# An antibody Fv against dihydrofolate reductase

We began with an antibody Fv whose loops lay across strands near the C-terminus of a Eubacteriales dihydrofolate reductase. Every structure and binding outcome I describe was computed, and none was measured.

The target: MDLIVAVSSNWAIGKDNDLLFSLKTDMKYFRQNTLEKTVILGRKNLDSFPGGRPLPKRENLVLTHDPAFAREGAVICRSKAEIMDKIADQDPDRVMVIGGAEIYRLFLKDCRRAYVTRIDAAVEDADCFFPNLEEDPDWICTSVSEPMTENGLTFRFCIYENSACFA

The starting design: VH: QVQLVESGPGLVQPSQSLSITCTVSGFSLSTVPVHWVRQSPGKGLEWLGVIYVFDKKYYNAAFISRLSITKDNSKSQVFFKMNSLQPNDTAVYYCDRPGTELKPEDYWGQGTLVTVSA VL: DVLMTQSPLSLPVSLGDQASISCRSSQTLLRGGGENLLEWYLQKPGQSPKLLIYKATNRAYGVPDRFSGSGSGTDFTLKISRVEAEDLGVYYCFQSRLKPRTFGGGTKLEIK

Predicted complex (target, then binder):
């Protein structure tokens, strides 16, 4: 499986009520890299979508400990083990972890690639973070796009590879 | 348009150090890794190591005790240093830029011959 | 280290012949997701190696369709359907799955 995330310069991913940044180019990149795949997300992330609806044209595996939770169009899982069982026969390149912070932490070591949009702006009052992969010896940045500018923000698409999965 | 050019000493005495500079153009060292490979009649093509975008390095274990790879992004240069050369280190030394997910094309320098005298 | 064994070491041909080159690895080059991290290079006399095939089967940019790669796991083949003069040189297989990355010993494609 892989993951996809957008981070600030201090590796912030959000505050409880909003995306940190609104970048059309990054939203297109997210769609392109998740479309027709299985996506793994938390309930809180699902609830933040328009109308609380699962992402269309993707199989949504939603992790929650709530035994009564259900959402039309979503596959509800209660543990990491249940998710791993459901994806066991799938192509690993077609499974994408999309957040949030607790889901990223839970699956990071199982991911082979991280699609990381790095945005050149610090967010000092953020309350949700992604681990700094530059400090992780298992993760190596192998590709970086040319810088792009949108709404006064500079950002780059980076690809990190898990050295346990790649030579 | 993409180009890598190795510049080295040609002739090296035994036990001396080798320094090669790879100068790149048509791309930024801030976007892709650079690898080093050598080619000799006795051992063929050997992968020596890599410097990644954010300066992490990985060396072939056979060379790790005597190899150093560094770079300067602002100069578009990668620096290769190898210590304690012996005659069997005589080879053509290449820098290359293998394809990545974001830049799929593969480019090699023309190579520089390094001869270690007997 | 992953040992890469090519055969034949020398392949004499006439122009227009079909050619086939074998590469075997001491460990599987197949990773999760069904990709084989195996490349083919051609080195012409006096030149650096040039990529022909990546991920076992994909032609690099500008490589003619008379070149094809096949195989999986530990056994790989490069085929040239009709050899042309510009195809002469030494062919190398290369694996990028495990460190150190390793090359085969080469196959020299030459005129009879």
């Amino acid at each position: 499986m892989d993951l996809i995330v957008a981070v600030s310069s201090n590796w912030a991913i959000g505050k409880d009520n909003d995306l940190l940044f609104s970048l059309k180019t990054d939203m297109k990149y997210f769609r392109q890299n998740t479309l027709e795949k299985t996506v793994i997300l938390g309930r809180k992330n699902l609830d933040s979508f328009p109308g609380g609806r699962p992402l269309p044209k993707r199989e949504n595996l939603v992790l929650t400990h709530d035994p009564a939770f259900a959402r039309e169009g979503a596959v509800i899982c209660r543990s990491k083990a249940e998710i791993m069982d459901k994806i066991a026969d799938q192509d690993p390149d077609r499974v994408m972890v999309i957040g949030g912070a607790e889901i990223y932490r839970l699956f990071l070591k199982d991911c082979r690639r991280a699609y990381v949009t790095r945005i050149d702006a610090a967010v000092e009052d953020a309350d949700c973070f992604f681990p700094n992969l530059e400090e992780d010896p298992d993760w190596i940045c192998t590709s970086v796009s040319e810088p792009m500018t949108e709404n006064g923000l500079t950002f780059r698409f980076c690809i990190y590879e898990n050295s346990a999965c790649f030579a | 348009q993409v180009q890598l050019v190795e510049s080295g000493p040609g002739l090296v005495q035994p036990s001396q150090s080798l320094s090669i500079t790879c100068t790149v153009s048509g791309f930024s060292l801030s976007t892709v890794p650079v690898h080093w490979v050598r080619q000799s009649p006795g051992k063929g093509l050997e992968w020596l190591g890599v410097i990644y975008v954010f300066d992490k390095k990985y060396y072939n274990a056979a060379f790790i005790s005597r190899l150093s790879i560094t770079k300067d992004n602002s100069k578009s240069q990668v620096f290769f240093k190898m210590n304690s050369l012996q005659p069997n280190d005589t080879a053509v030394y290449y820098c290359d830029r293998p394809g990545t997910e974001l830049k799929p094309e593969d480019y090699w320098g023309q190579g520089t011959l390094v001869t270690v005298s007997a | 280290d992953v040992l890469m064994t090519q055969s034949p070491l020398s392949l004499p041909v006439s122009l227009g012949d079909q050619a086939s080159i074998s590469c075997r690895s001491s460990q599987t080059l197949l990773r999760g997701g069904g990709e084989n991290l195996l490349e083919w290079y051609l080195q012409k006399p006096g030149q650096s190696p040039k990529l022909l095939i990546y991920k076992a089967t994909n032609r690099a940019y500008g490589v003619p369709d008379r070149f094809s790669g096949s195989g999986s796991g530990t056994d790989f083949t490069l085929k040239i359907s009709r050899v042309e003069a510009e195809d002469l040189g030494v062919y190398y297989c290369f694996q990028s799955r495990l460190k150190p990355r390793t090359f085969g010993g080469g196959t020299k494609l030459e005129i009879k």

Numbering runs sequentially along each chain, with no antibody scheme, and binder residues are labelled VH or VL. The VH loops covered target I140 through E146 and reached I159. The VL loops sat by target R112, R113 and the tail ending in F166 and A167. A script chose the changes, always applying them to the running best.

## VL R31F

Benchmarked against the starting design, VL R31F ranked higher for predicted binding and became the running best. The arginine, in CDR-L1, had touched target F166 but brought its positive charge near target R112 and R113. Phenylalanine rested against both R112 and F166. Relief from repulsion probably outweighed the loss of a backbone hydrogen bond from VL G32 to target R112.

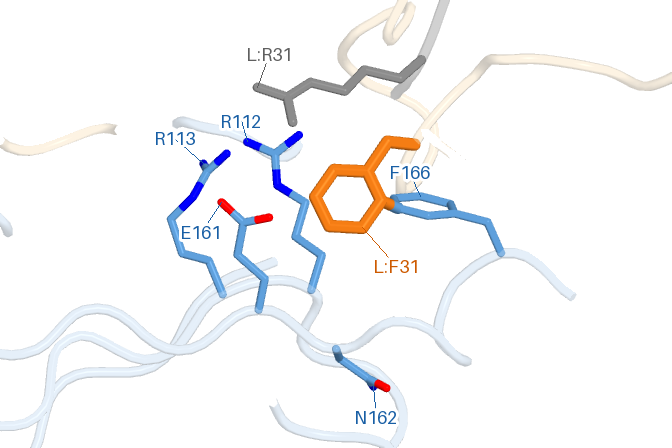
VL R31F near target R112, R113 and F166, with the old side chain gray, the new one orange and target residues blue. Here and below, any dashes link polar atoms that lie close in one sampled model; only those that persist from model to model count as bonds in the text.

## VL F31Q and VL K99L

Together, VL F31Q and VL K99L made the model bind worse, so we kept neither. Glutamine only grazed target R112 and gave up F166, while VL E35 lost a salt bridge to target R113. VL position 99 made no lasting contact either way. I suspect the missing ring, although the changes were not separated.

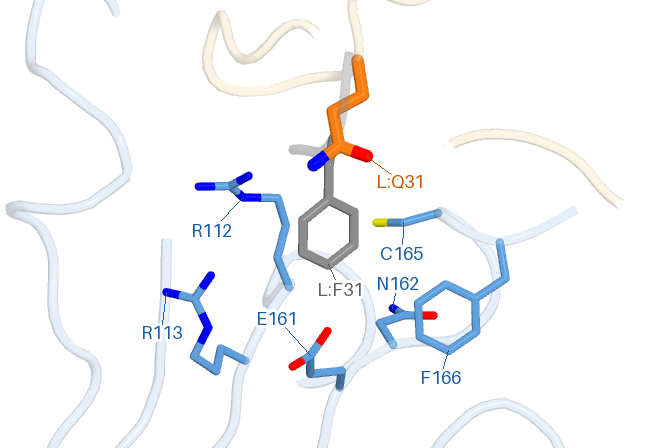
VL F31Q with target R112, R113, E161 and F166.

## VH Y52Q

VH Y52Q was expected to weaken binding greatly and was dropped. The CDR-H2 tyrosine had lain against target I140 and T142; with glutamine, the complex could not be placed reliably. A flexible, polar side chain was presumably a poor substitute for a broad ring on that strand.

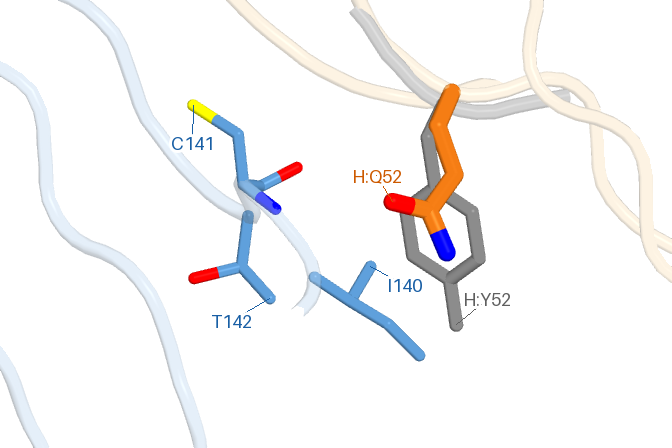
VH Y52Q laid onto the earlier design's pose, beside target I140, C141 and T142.

## VH F54Y, VH L102S, VL F31M and VL G33R

Next came VH F54Y, VH L102S, VL F31M and VL G33R. This mutant ranked far below the running best in predicted binding and was discarded, with no dependable pose to inspect. Previously, VH F54 had touched target E134, C141 and V144, VH L102 had covered target S143 to S145, F157 and I159, and VL F31 had met target R112 and F166. VL G33 had just brushed target P92. With several hydrophobic contacts altered at once, we could not single out a cause.

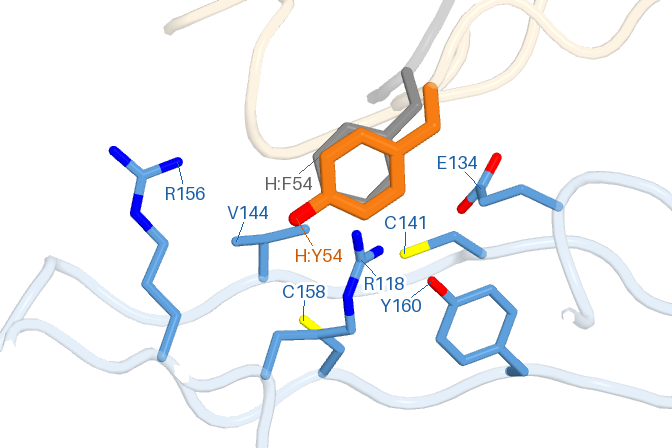
VH F54Y among target R118, E134, C141 and V144.

## VH L102F

With VH L102F, the binder was predicted to bind better, and we carried the change forward. Phenylalanine kept the CDR-H3 leucine's contacts with target S143 to S145, F157 and I159, and also reached target Y29. The larger side chain likely filled this partly hydrophobic site more completely, although VL F31 slipped off target F166.

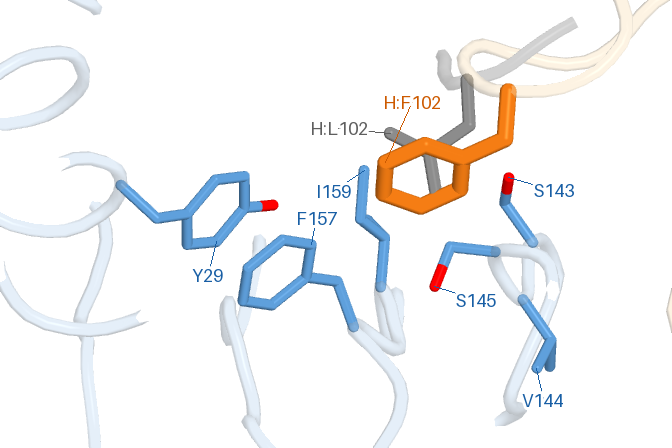
VH L102F with target Y29, S143 to S145, F157 and I159.

## VH E101D and VL L37R

VH E101D with VL L37R was expected to improve binding, and both joined the running best. The shorter acid stayed against target I159 and gained a backbone hydrogen bond to target S143. VL L37 had made no lasting contact, whereas arginine formed a salt bridge with target E161, despite lying near the positive target R113. Elsewhere, VH S30 gained a hydrogen bond to target R156. Either change could have supplied the benefit.

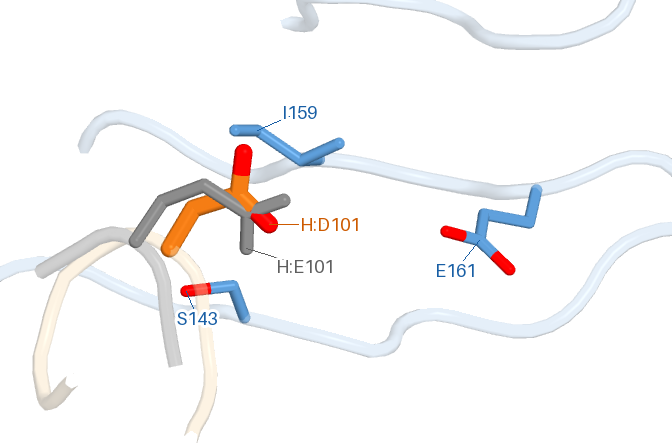
VH E101D beside target S143, I159 and E161.

## VH S30T

Set against the running best, VH S30T ranked about equally for predicted binding, so serine stayed. It had hydrogen-bonded to target R156 from CDR-H1, while threonine merely brushed target V144. A new backbone bond from VL G33 to target D93 may have compensated, or the R156 contact may have mattered little.

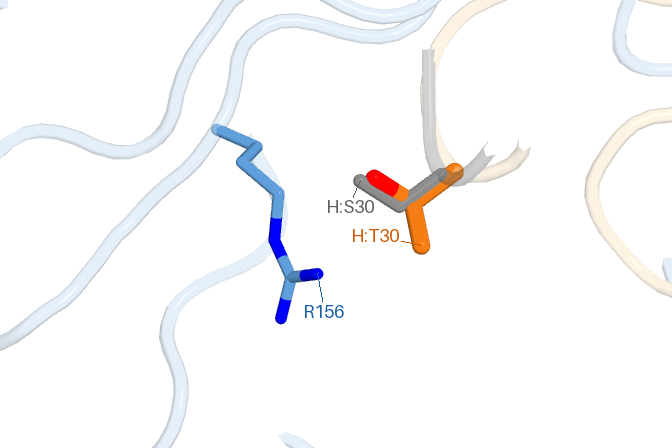
VH S30T near target R156.

## VH Y52W and VH F54N

VH Y52W and VH F54N made the modelled binding far worse, and both were dropped. Tryptophan kept the contact with target I140 and added T142. Asparagine hydrogen-bonded to the target C141 backbone but lost the phenylalanine's contacts with target R118, V144 and C158. VH V53 also shifted from target V144 to C141. New hydrogen bonds apparently could not replace the lost packing, though tryptophan's bulk may have contributed.

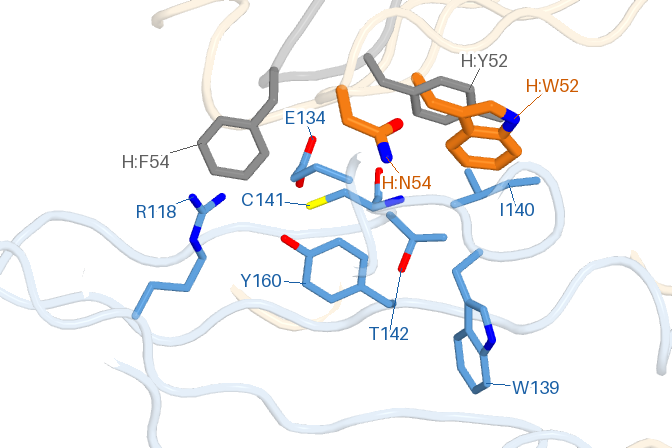
VH F54N and VH Y52W with target R118, E134 and W139 to T142.

## VL L30R

VL L30R was expected to leave binding about as it was, and the running best stood. Leucine had only skimmed target F166, and arginine found no consistent partner. This CDR-L1 side chain seemed to have little to gain or lose.

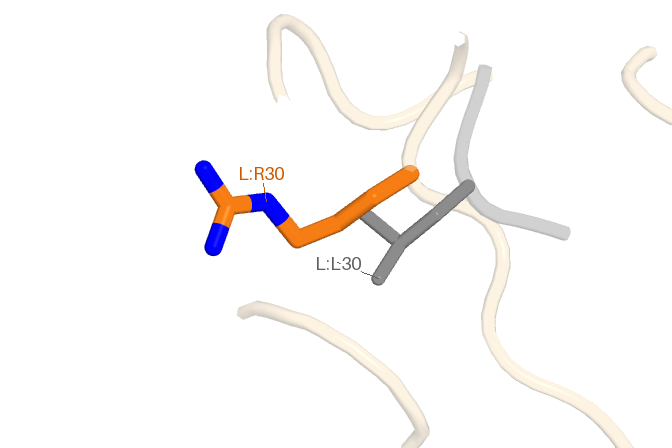
VL L30R, with no target residue close enough to draw.

## VH F54I, VH K56R, VH F102L and VL G32P

The mutant combining VH F54I, VH K56R, VH F102L and VL G32P ranked far lower for predicted binding and was set aside. Its placement was too uncertain to read new contacts. It removed both VH phenylalanine rings and replaced the lysine that had hydrogen-bonded to the backbone of target D136 and W139. Proline, rigid and lacking an amide hydrogen, might also have disrupted the backbone bond from VL G32 to target R112. Any of these could have contributed.

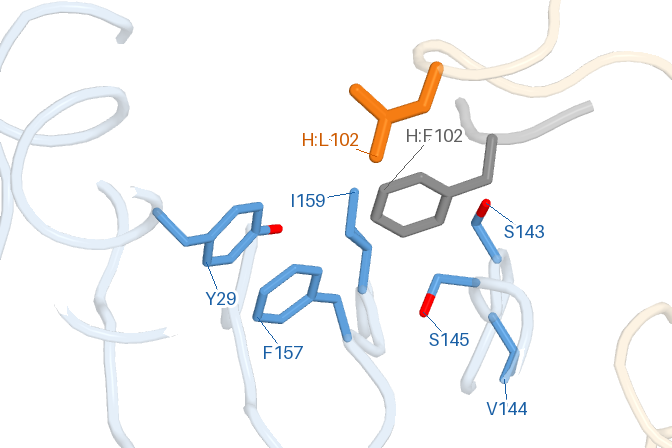
VH F102L laid onto the earlier design's pose, with target Y29, F157 and I159.

## VH K103Y, VL L30R, VL R97M and VL P100T

VH K103Y, VL L30R, VL R97M and VL P100T together improved the computed binding, giving us a new running best. In CDR-H3, tyrosine traded the lysine's salt bridge with target E146 for hydrogen bonds to that residue's side chain and backbone. VL R30 now made a backbone hydrogen bond with target A167. In CDR-L3, methionine touched target F166 as arginine had, but without the charge, and VL position 100 stayed clear of the target. Since VL L30R alone had been neutral, the gain probably required at least one of its companions.

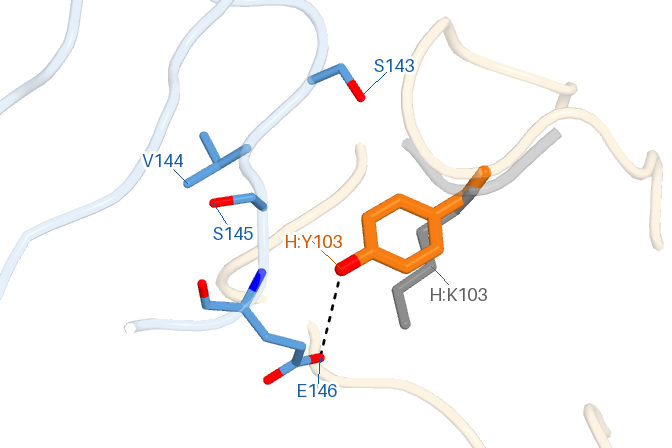
VH K103Y alongside target S143 to E146.

## VL E35W

VL E35W was expected to make little difference to binding and was not kept. Glutamate had formed salt bridges with target R112 and R113 while sitting near the negative target D93. Tryptophan touched these residues only lightly, and VH D101 picked up a salt bridge to target R113. Lost attraction may have been balanced by that bridge and by reduced repulsion.

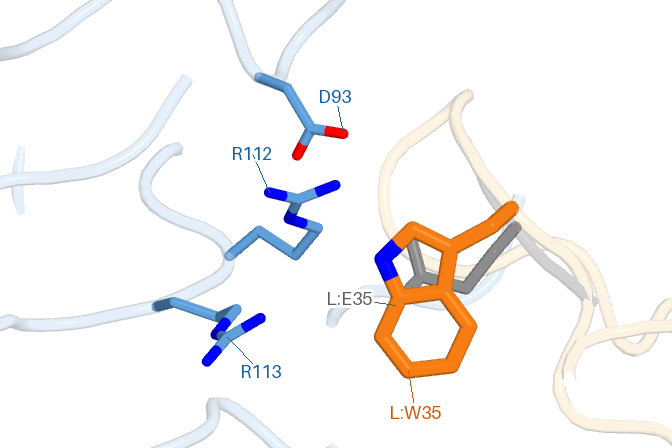
VL E35W facing target D93, R112 and R113.

## VH D106N

Compared with the running best, VH D106N ranked about the same in predicted binding, so aspartate remained. Neither side chain engaged the target consistently from this end of CDR-H3, which likely explains why the charge mattered so little.

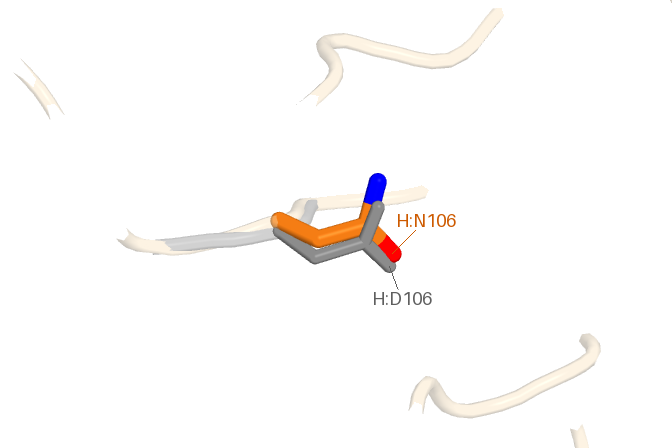
VH D106N, with no target residue near enough to draw.

## VH F102M

With VH F102M, the model bound much as before, and we kept phenylalanine. Methionine still covered target S143 to S145 and F157 to I159, but lost target Y29 and the backbone hydrogen bond to target S143. Given the earlier gain over leucine, I infer that hydrophobic reach mattered more here than aromaticity.

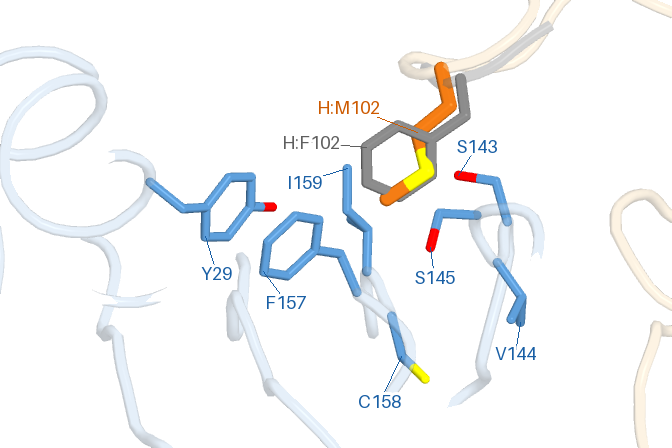
VH F102M with target Y29, S143 to S145 and F157 to I159.

## What this target wants from a binder

The best design overall carried VH E101D, L102F and K103Y with VL L30R, R31F, L37R, R97M and P100T. Its predicted binding was far better than the start's, and its interface was modelled with confidence.

Its sequence: VH: QVQLVESGPGLVQPSQSLSITCTVSGFSLSTVPVHWVRQSPGKGLEWLGVIYVFDKKYYNAAFISRLSITKDNSKSQVFFKMNSLQPNDTAVYYCDRPGTDFYPEDYWGQGTLVTVSA VL: DVLMTQSPLSLPVSLGDQASISCRSSQTLRFGGGENRLEWYLQKPGQSPKLLIYKATNRAYGVPDRFSGSGSGTDFTLKISRVEAEDLGVYYCFQSMLKTRTFGGGTKLEIK

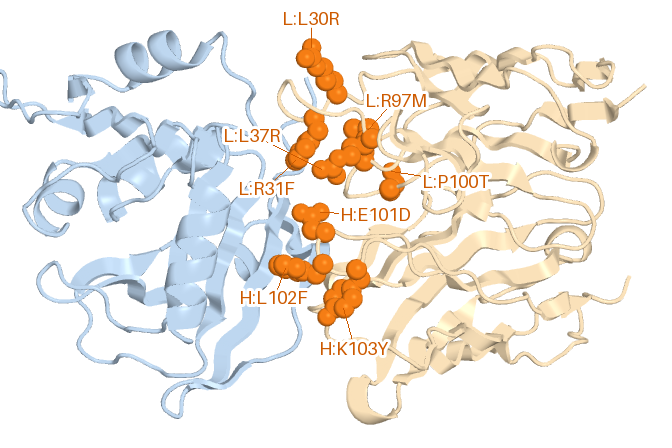
The whole final complex, with the target pale blue, the binder pale orange and side chains that differ from the start as orange spheres.

The predictions favored large hydrophobic side chains on the target's strands: VH Y52 over target I140 and T142, VH F54 against target C141 and V144, and phenylalanine or methionine at VH 102, by target F157 and I159. Beside target R112 and F166, they preferred phenylalanine to arginine at VL 31.

Around that core, the favored design had polar partners: VH K56 for the backbone of target D136 and W139, VH Y103 for target E146, and VL R37 for target E161. None was tested in isolation. VH 30, VH 106, VL 30 and VL 35 each tolerated the substitution tried.

The predictions argued against a positive charge at VL 31 and against trading the core's rings for polar side chains. Above all, they favored leaving the CDR-H2 aromatics alone: every mutant that altered VH Y52 or VH F54 fared far worse, although only VH Y52Q was tested by itself.